Designing a minibinder against MbtH

The target is the bacterial protein MbtH: MSNRYIVAVNDEEQHALWPEGTPLPAGWREEGFSGTEEECTAHVDSVWPDIRPLSLRTSLAARGGAR

The starting design is a 94-residue minibinder: PSREEMLRIVDERMREGEEFYRFVLNNLDLSGEERRNVRLAYEAFSGNAELVRNLIARGEVKSDAKFLRLLRFMLKGYEGMVALFMELIKEKLQ

Predicted structure:
Amino acid sequence: MSNRYIVAVNDEEQHALWPEGTPLPAGWREEGFSGTEEECTAHVDSVWPDIRPLSLRTSLAARGGAR
Amino acid sequence: PSREEMLRIVDERMREGEEFYRFVLNNLDLSGEERRNVRLAYEAFSGNAELVRNLIARGEVKSDAKFLRLLRFMLKGYEGMVALFMELIKEKLQ
Repeated sequence: MSNRYIVAVNDEEQHALWPEGTPLPAGWREEGFSGTEEECTAHVDSVWPDIRPLSLRTSLAARGGAR
Repeated sequence: PSREEMLRIVDERMREGEEFYRFVLNNLDLSGEERRNVRLAYEAFSGNAELVRNLIARGEVKSDAKFLRLLRFMLKGYEGMVALFMELIKEKLQ
């Protein structure tokens, strides 16, 4: 049993932890960071501050309060 | 909270997320791209939630502080999923 995880990321910049050594589902790729769950959750908190999917953030910014 | 209560809290949130996911898939007319994005958002939440659930079930969560940190982490994905789903509902059902 591994206590190690990898950080996975998708094209919407959403992040998830995945047990090291198991295959990722379609649409997910390794972000490059790995470690214990504590290390990985801290990493994700630092790199994924806006939890809204990228396409939603982009759409809302384009519409803004002005449109 | 006890291990049993921690599991109940996580399992309830997982059930709520799955129900919302199925609602969106079954009741909105989604494009292929929209359907893919709905799945990815659900997987971001559900994958992290399952990780947290497994840590609790294995007895690896022994303090309130650790439970709250992990709960906040999994709810990050939930909130992102809900934000997307609510925007799709607004766009499709206005």

All structures and binding effects here are model predictions, so experiments might show otherwise.

We begin with G47->A, in the binder's second helix, and the binder ends up predicted to bind far better. Glycine makes no steady contact, while alanine's methyl group rests against the target's W18. Binder K66 also gains a salt bridge to target E38. Alanine probably both fills a small gap and steadies the helix. This candidate becomes the template, the best design so far, on which we build and against which we compare.

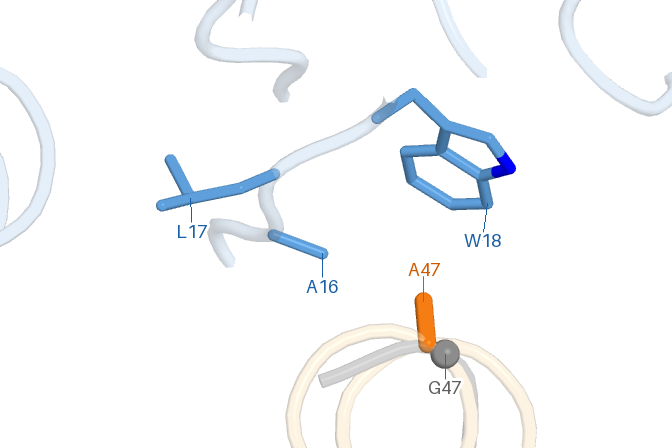
G47->A beside target A16, L17 and W18, with the old side chain in gray, the new one in orange and target residues in blue. Each close-up shows one of several predicted models, with close polar atoms joined by dashes; the text follows the consensus of the predictions, so the two can differ.

Versus the template, the candidate with N48->A and L84->M is predicted to be much the weaker binder. In the second helix, N48 hydrogen-bonds to the backbone of target H15 and L17 and lies against A16, and alanine gives all of that up. In the third helix, methionine touches target P53 just as leucine does. I suspect the missing amide, though the pair cannot separate the causes.

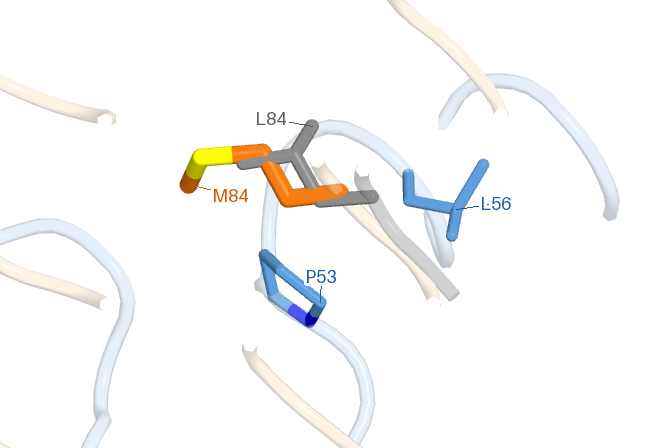
L84->M near target P53 and L56.

In terms of predicted binding, R13->E with K76->R is an improvement. Position 13, in the first helix, has no lasting target contact either way. In the third helix, arginine keeps lysine's salt bridge to target D45, its hydrogen bond to the W48 backbone and its contact with W48 and I51. Arginine's broad, flat tip may suit that site, but unchanged contacts don't tell us which change helps. Both go into the template.

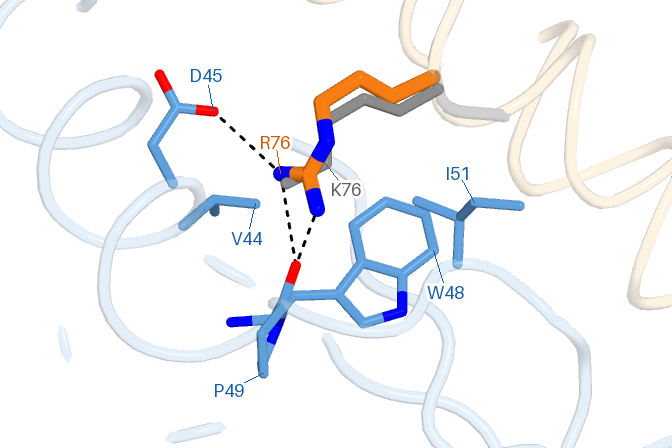
K76->R among target V44, D45, W48, P49 and I51.

Introduce L51->F and G77->R, and what you get is a large decline in predicted binding. Phenylalanine, in the second helix, keeps leucine's contacts with target Y5 and L17 and adds E37. In the third helix, G77 only grazes target W48, whereas arginine engages D45, W48 and I51, the very partners of binder R76. The binder shifts, and its R36 trades target D11 for E12. Crowding may be forcing a poorer fit despite the added contacts.

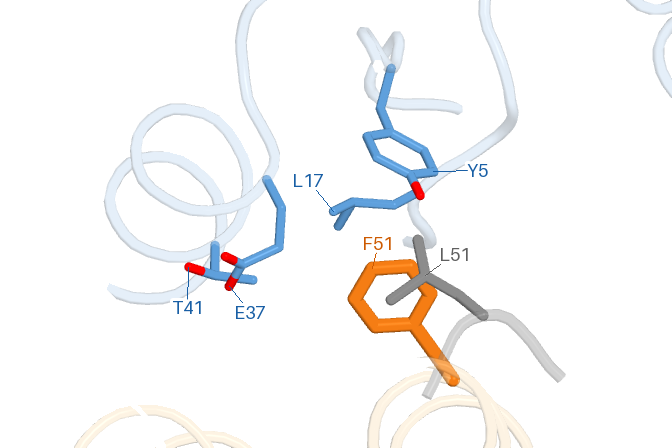
L51->F with target Y5, L17, E37 and T41.

As for R39->W with L51->V, the binder is expected to bind far worse. R39, in the second helix, hydrogen-bonds to the backbone of target A26; tryptophan lies against P25 and A26 without making that bond. Valine still meets target Y5 and L17, but it is shorter than leucine and less comfortable in a helix. Either change could be responsible, and we keep neither.

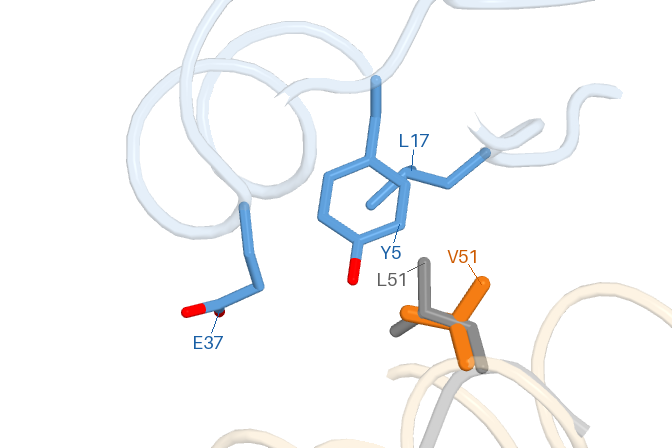
L51->V with target Y5, L17 and E37.

Versus the template, the N48->Q candidate is by far the weaker binder in the prediction. Glutamine stays against target A16 and keeps the hydrogen bond to the L17 backbone, but loses the one to H15. Farther away, binder N37 and R69 lose hydrogen bonds to target S55 and T41. This change comes alone, so we can infer that an amide is not enough: the target's strand seems to need asparagine's shorter reach.

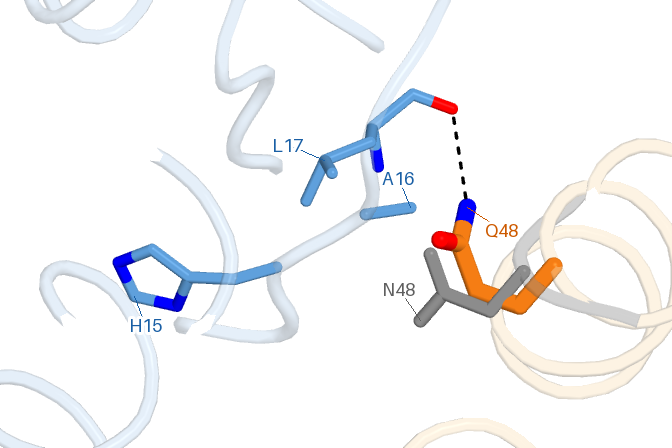
N48->Q beside target H15, A16 and L17.

In terms of binding, M14->E with L84->Y is predicted to be a long step backward. Position 14, in the first helix, stays clear of the target, and tyrosine meets target P53 as leucine does. Binder N37 loses its bond to target S55, but the contacts explain little. Perhaps the ring is too bulky, or the new charge unsettles the binder's own fold.

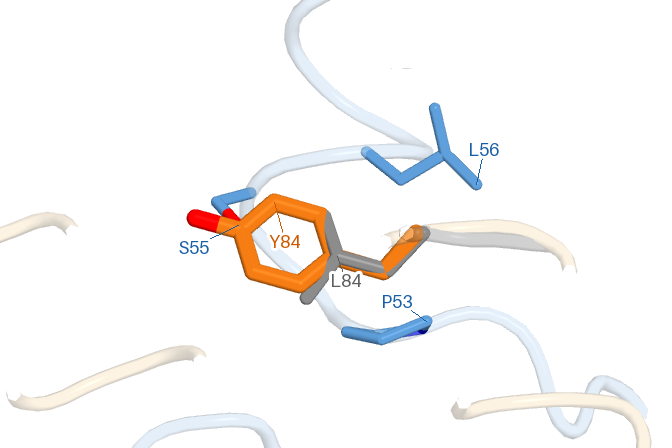
L84->Y near target P53, S55 and L56.

Introduce L40->I and G77->L, and the modelled binding falls sharply. L40, in the second helix, nestles against target N10 and G27, while isoleucine only brushes N10, E12 and Q14. Nearby, binder R36 loses its salt bridge to target D11, and R39 its bond to A26. Leucine at 77 gains contact with target Q14 and W48, yet the pair still loses. Branching close to the backbone at 40, or bulk at 77, may keep the binder from seating properly.

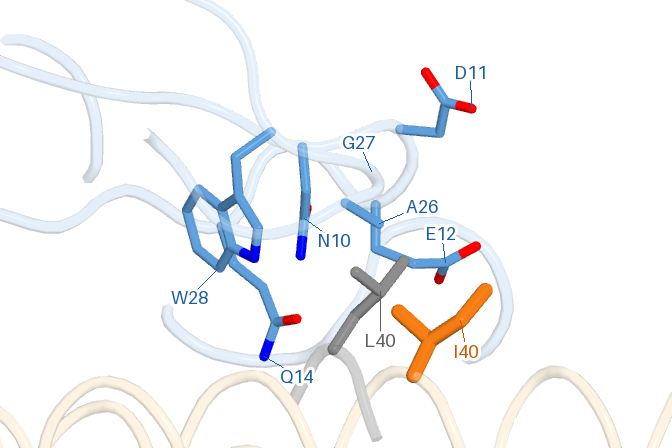
L40->I among target N10, D11, E12, Q14, A26, G27 and W28.

As for L84->V by itself, the binder ends up with worse computed binding. Valine still reaches target P53, but binder N37 loses its contact with target E12 and its hydrogen bond to S55. Being hydrophobic is apparently not sufficient here, and leucine's length and shape may help hold this end of the interface in place.

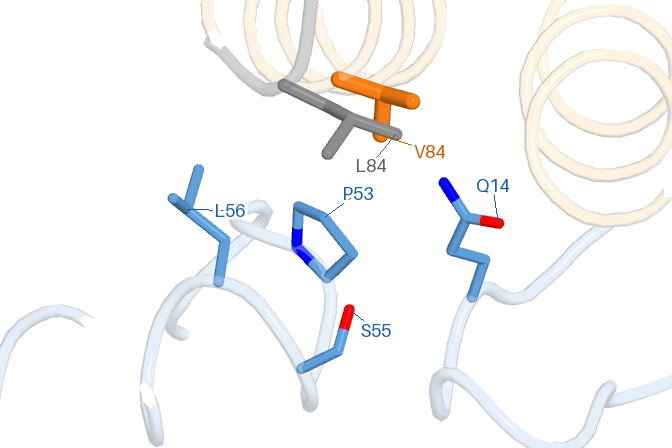
L84->V near target Q14, P53, S55 and L56.

Versus the template, the candidate carrying G77->R and L84->D is predicted to be the weaker binder. Arginine again pairs with target D45 and leans on W48, but binder R76 loses its bond to the W48 backbone, and binder F73 lets go of target L17. Aspartate, short and charged, hardly reaches the nonpolar ring of target P53. Competition between the neighboring arginines and poorer packing at 84 are both plausible costs.

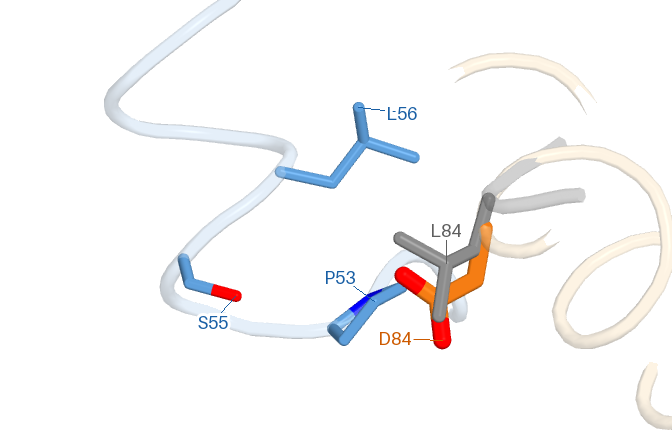
L84->D near target P53, S55 and L56.

In terms of predicted binding, E43->L with E91->I is a major step backward. In the second helix, leucine keeps glutamate's contact with target P25 and W28 but cannot accept the hydrogen bond from W28. At the end of the third helix, isoleucine gives up the salt bridge to target R63. Binder R39 also loses its bond to target A26. Both changes remove a polar interaction, so I can't divide the blame.

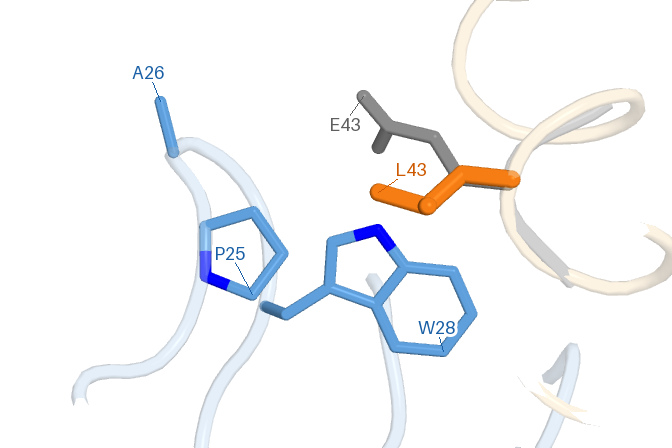
E43->L beside target P25, A26 and W28.

Introduce R76->G, and what you get is a steep drop in expected binding. The model can no longer place the binder reliably, so we can't describe new contacts. We do know that glycine has no side chain to pair with target D45, bond to the W48 backbone or cover W48 and I51, and that it tends to loosen helices. I read position 76 as an anchor.

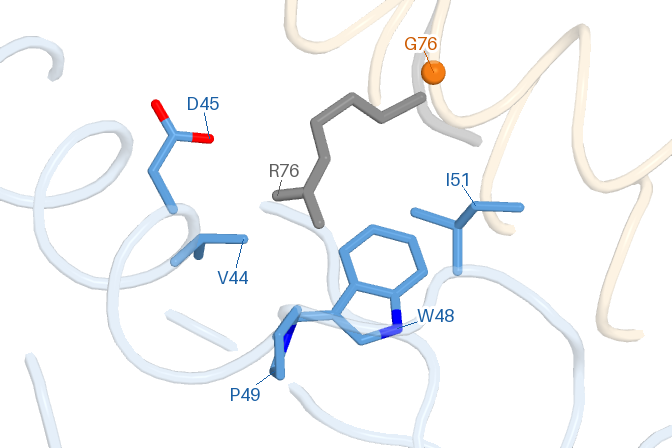
R76->G, laid onto the earlier design's pose, with target V44, D45, W48, P49 and I51.

As for E91->R, the binder is predicted to bind worse. Glutamate forms a salt bridge with target R63. Arginine finds a hydrogen bond to target S59, but puts its positive charge close to R63. Turning attraction into repulsion likely costs more than the new bond returns, so glutamate stays.

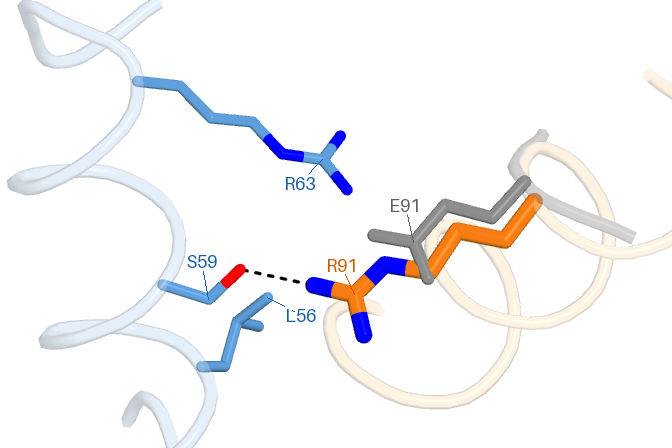
E91->R near target L56, S59 and R63.

Versus the template, the candidate with E19->R and A83->L is predicted to be the stronger binder. Position 19, in the first helix, makes no steady contact before or after. In the third helix, A83 skims target L56, and leucine extends that light touch to I51 and R52. Binder L40 gains contact with target D11 and binder E91 bonds to target S59, while binder N37 loses its bond to target S55. Leucine may fill out the interface's edge, or the charge reversal may help indirectly. We carry both forward.

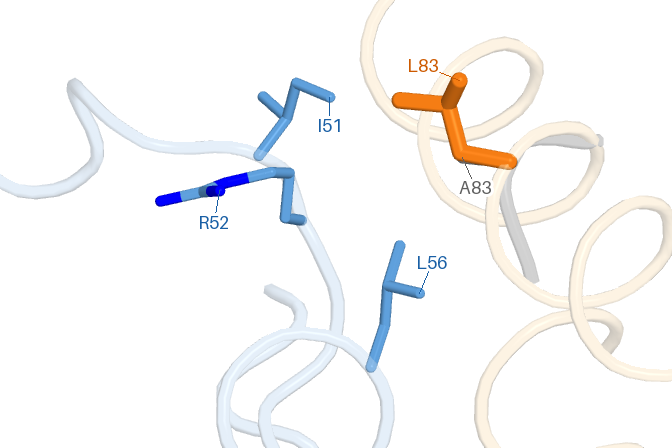
A83->L near target I51, R52 and L56.

In terms of computed binding, R69->H with R72->E, both in the third helix, is a step backward. R69 forms salt bridges with target E37 and E38 and a hydrogen bond with T41; histidine manages only a faint touch on T41 and D45. R72 pairs with target D45, and glutamate has no lasting contact. Binder K66 picks up target E37, evidently too little to compensate. This acidic target helix seems to favor long, positive side chains.

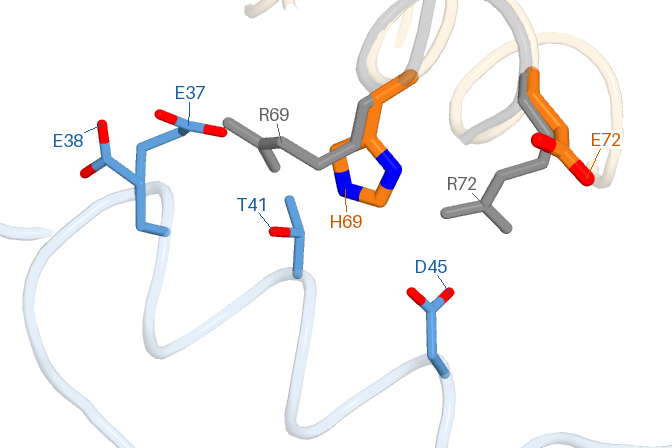
R69->H and R72->E opposite target E37, E38, T41 and D45.

Introduce E13->R and L51->F, and what you get is essentially no shift in predicted binding. Position 13 remains out of contact. Phenylalanine keeps target Y5 and L17 and adds E37 and T41. Binder K66 gains a salt bridge to target E37, while binder L70 loses touch with E37 and binder R72 with D45. So phenylalanine can be tolerated, which casts suspicion on G77->R in their earlier pairing, although the template has changed since. Neither change is kept.

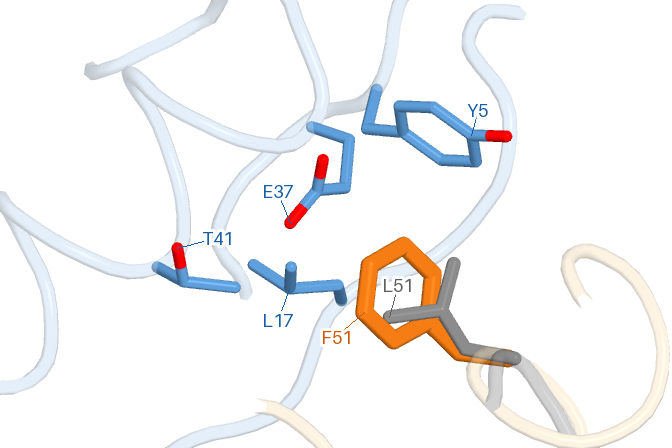
L51->F on the later template, with target Y5, L17, E37 and T41.

The best design, then, carries R13->E, E19->R, G47->A, K76->R and A83->L. It is predicted to bind far better than the start, with a confidently modelled interface.

Its sequence is: PSREEMLRIVDEEMREGERFYRFVLNNLDLSGEERRNVRLAYEAFSANAELVRNLIARGEVKSDAKFLRLLRFMLRGYEGMVLLFMELIKEKLQ

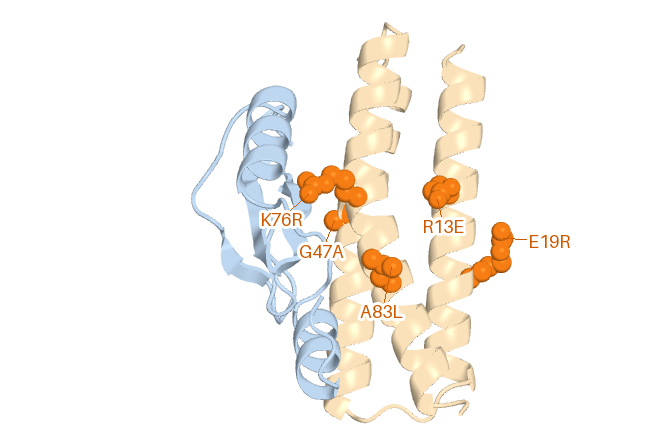
The whole final complex, with the target in pale blue, the binder in pale orange and the side chains that differ from the start as orange spheres.

So what does MbtH want? Along the binder's second helix, the predictions favor a precise fit: alanine at 47 against target W18, and asparagine at 48 bonding to the backbone of target H15 and L17. Position 51 takes leucine, or apparently phenylalanine, against target Y5 and L17. With less certainty, because they were changed only in pairs, the predictions also favor leucine at 40 and hydrogen-bonding side chains at 39 and 43, facing target A26 and W28.

Along the third helix, they favor matching the target's charges: an anchoring arginine at 76 by target D45 and W48, arginines at 69 and 72 facing the acidic helix, and glutamate at 91 near target S59 and R63. Between these, leucine at 84 suits target P53, and leucine at 83 may help. Binder F73, against target L17, T41 and V44, was never varied.

The predictions argue against altering the length of N48, stripping the side chain from 76, shortening L84 or placing a positive charge at 91. Large side chains at 77 look risky too, though they always came with another change. Here, extra contacts are often a poor trade when they disturb the ones already in place.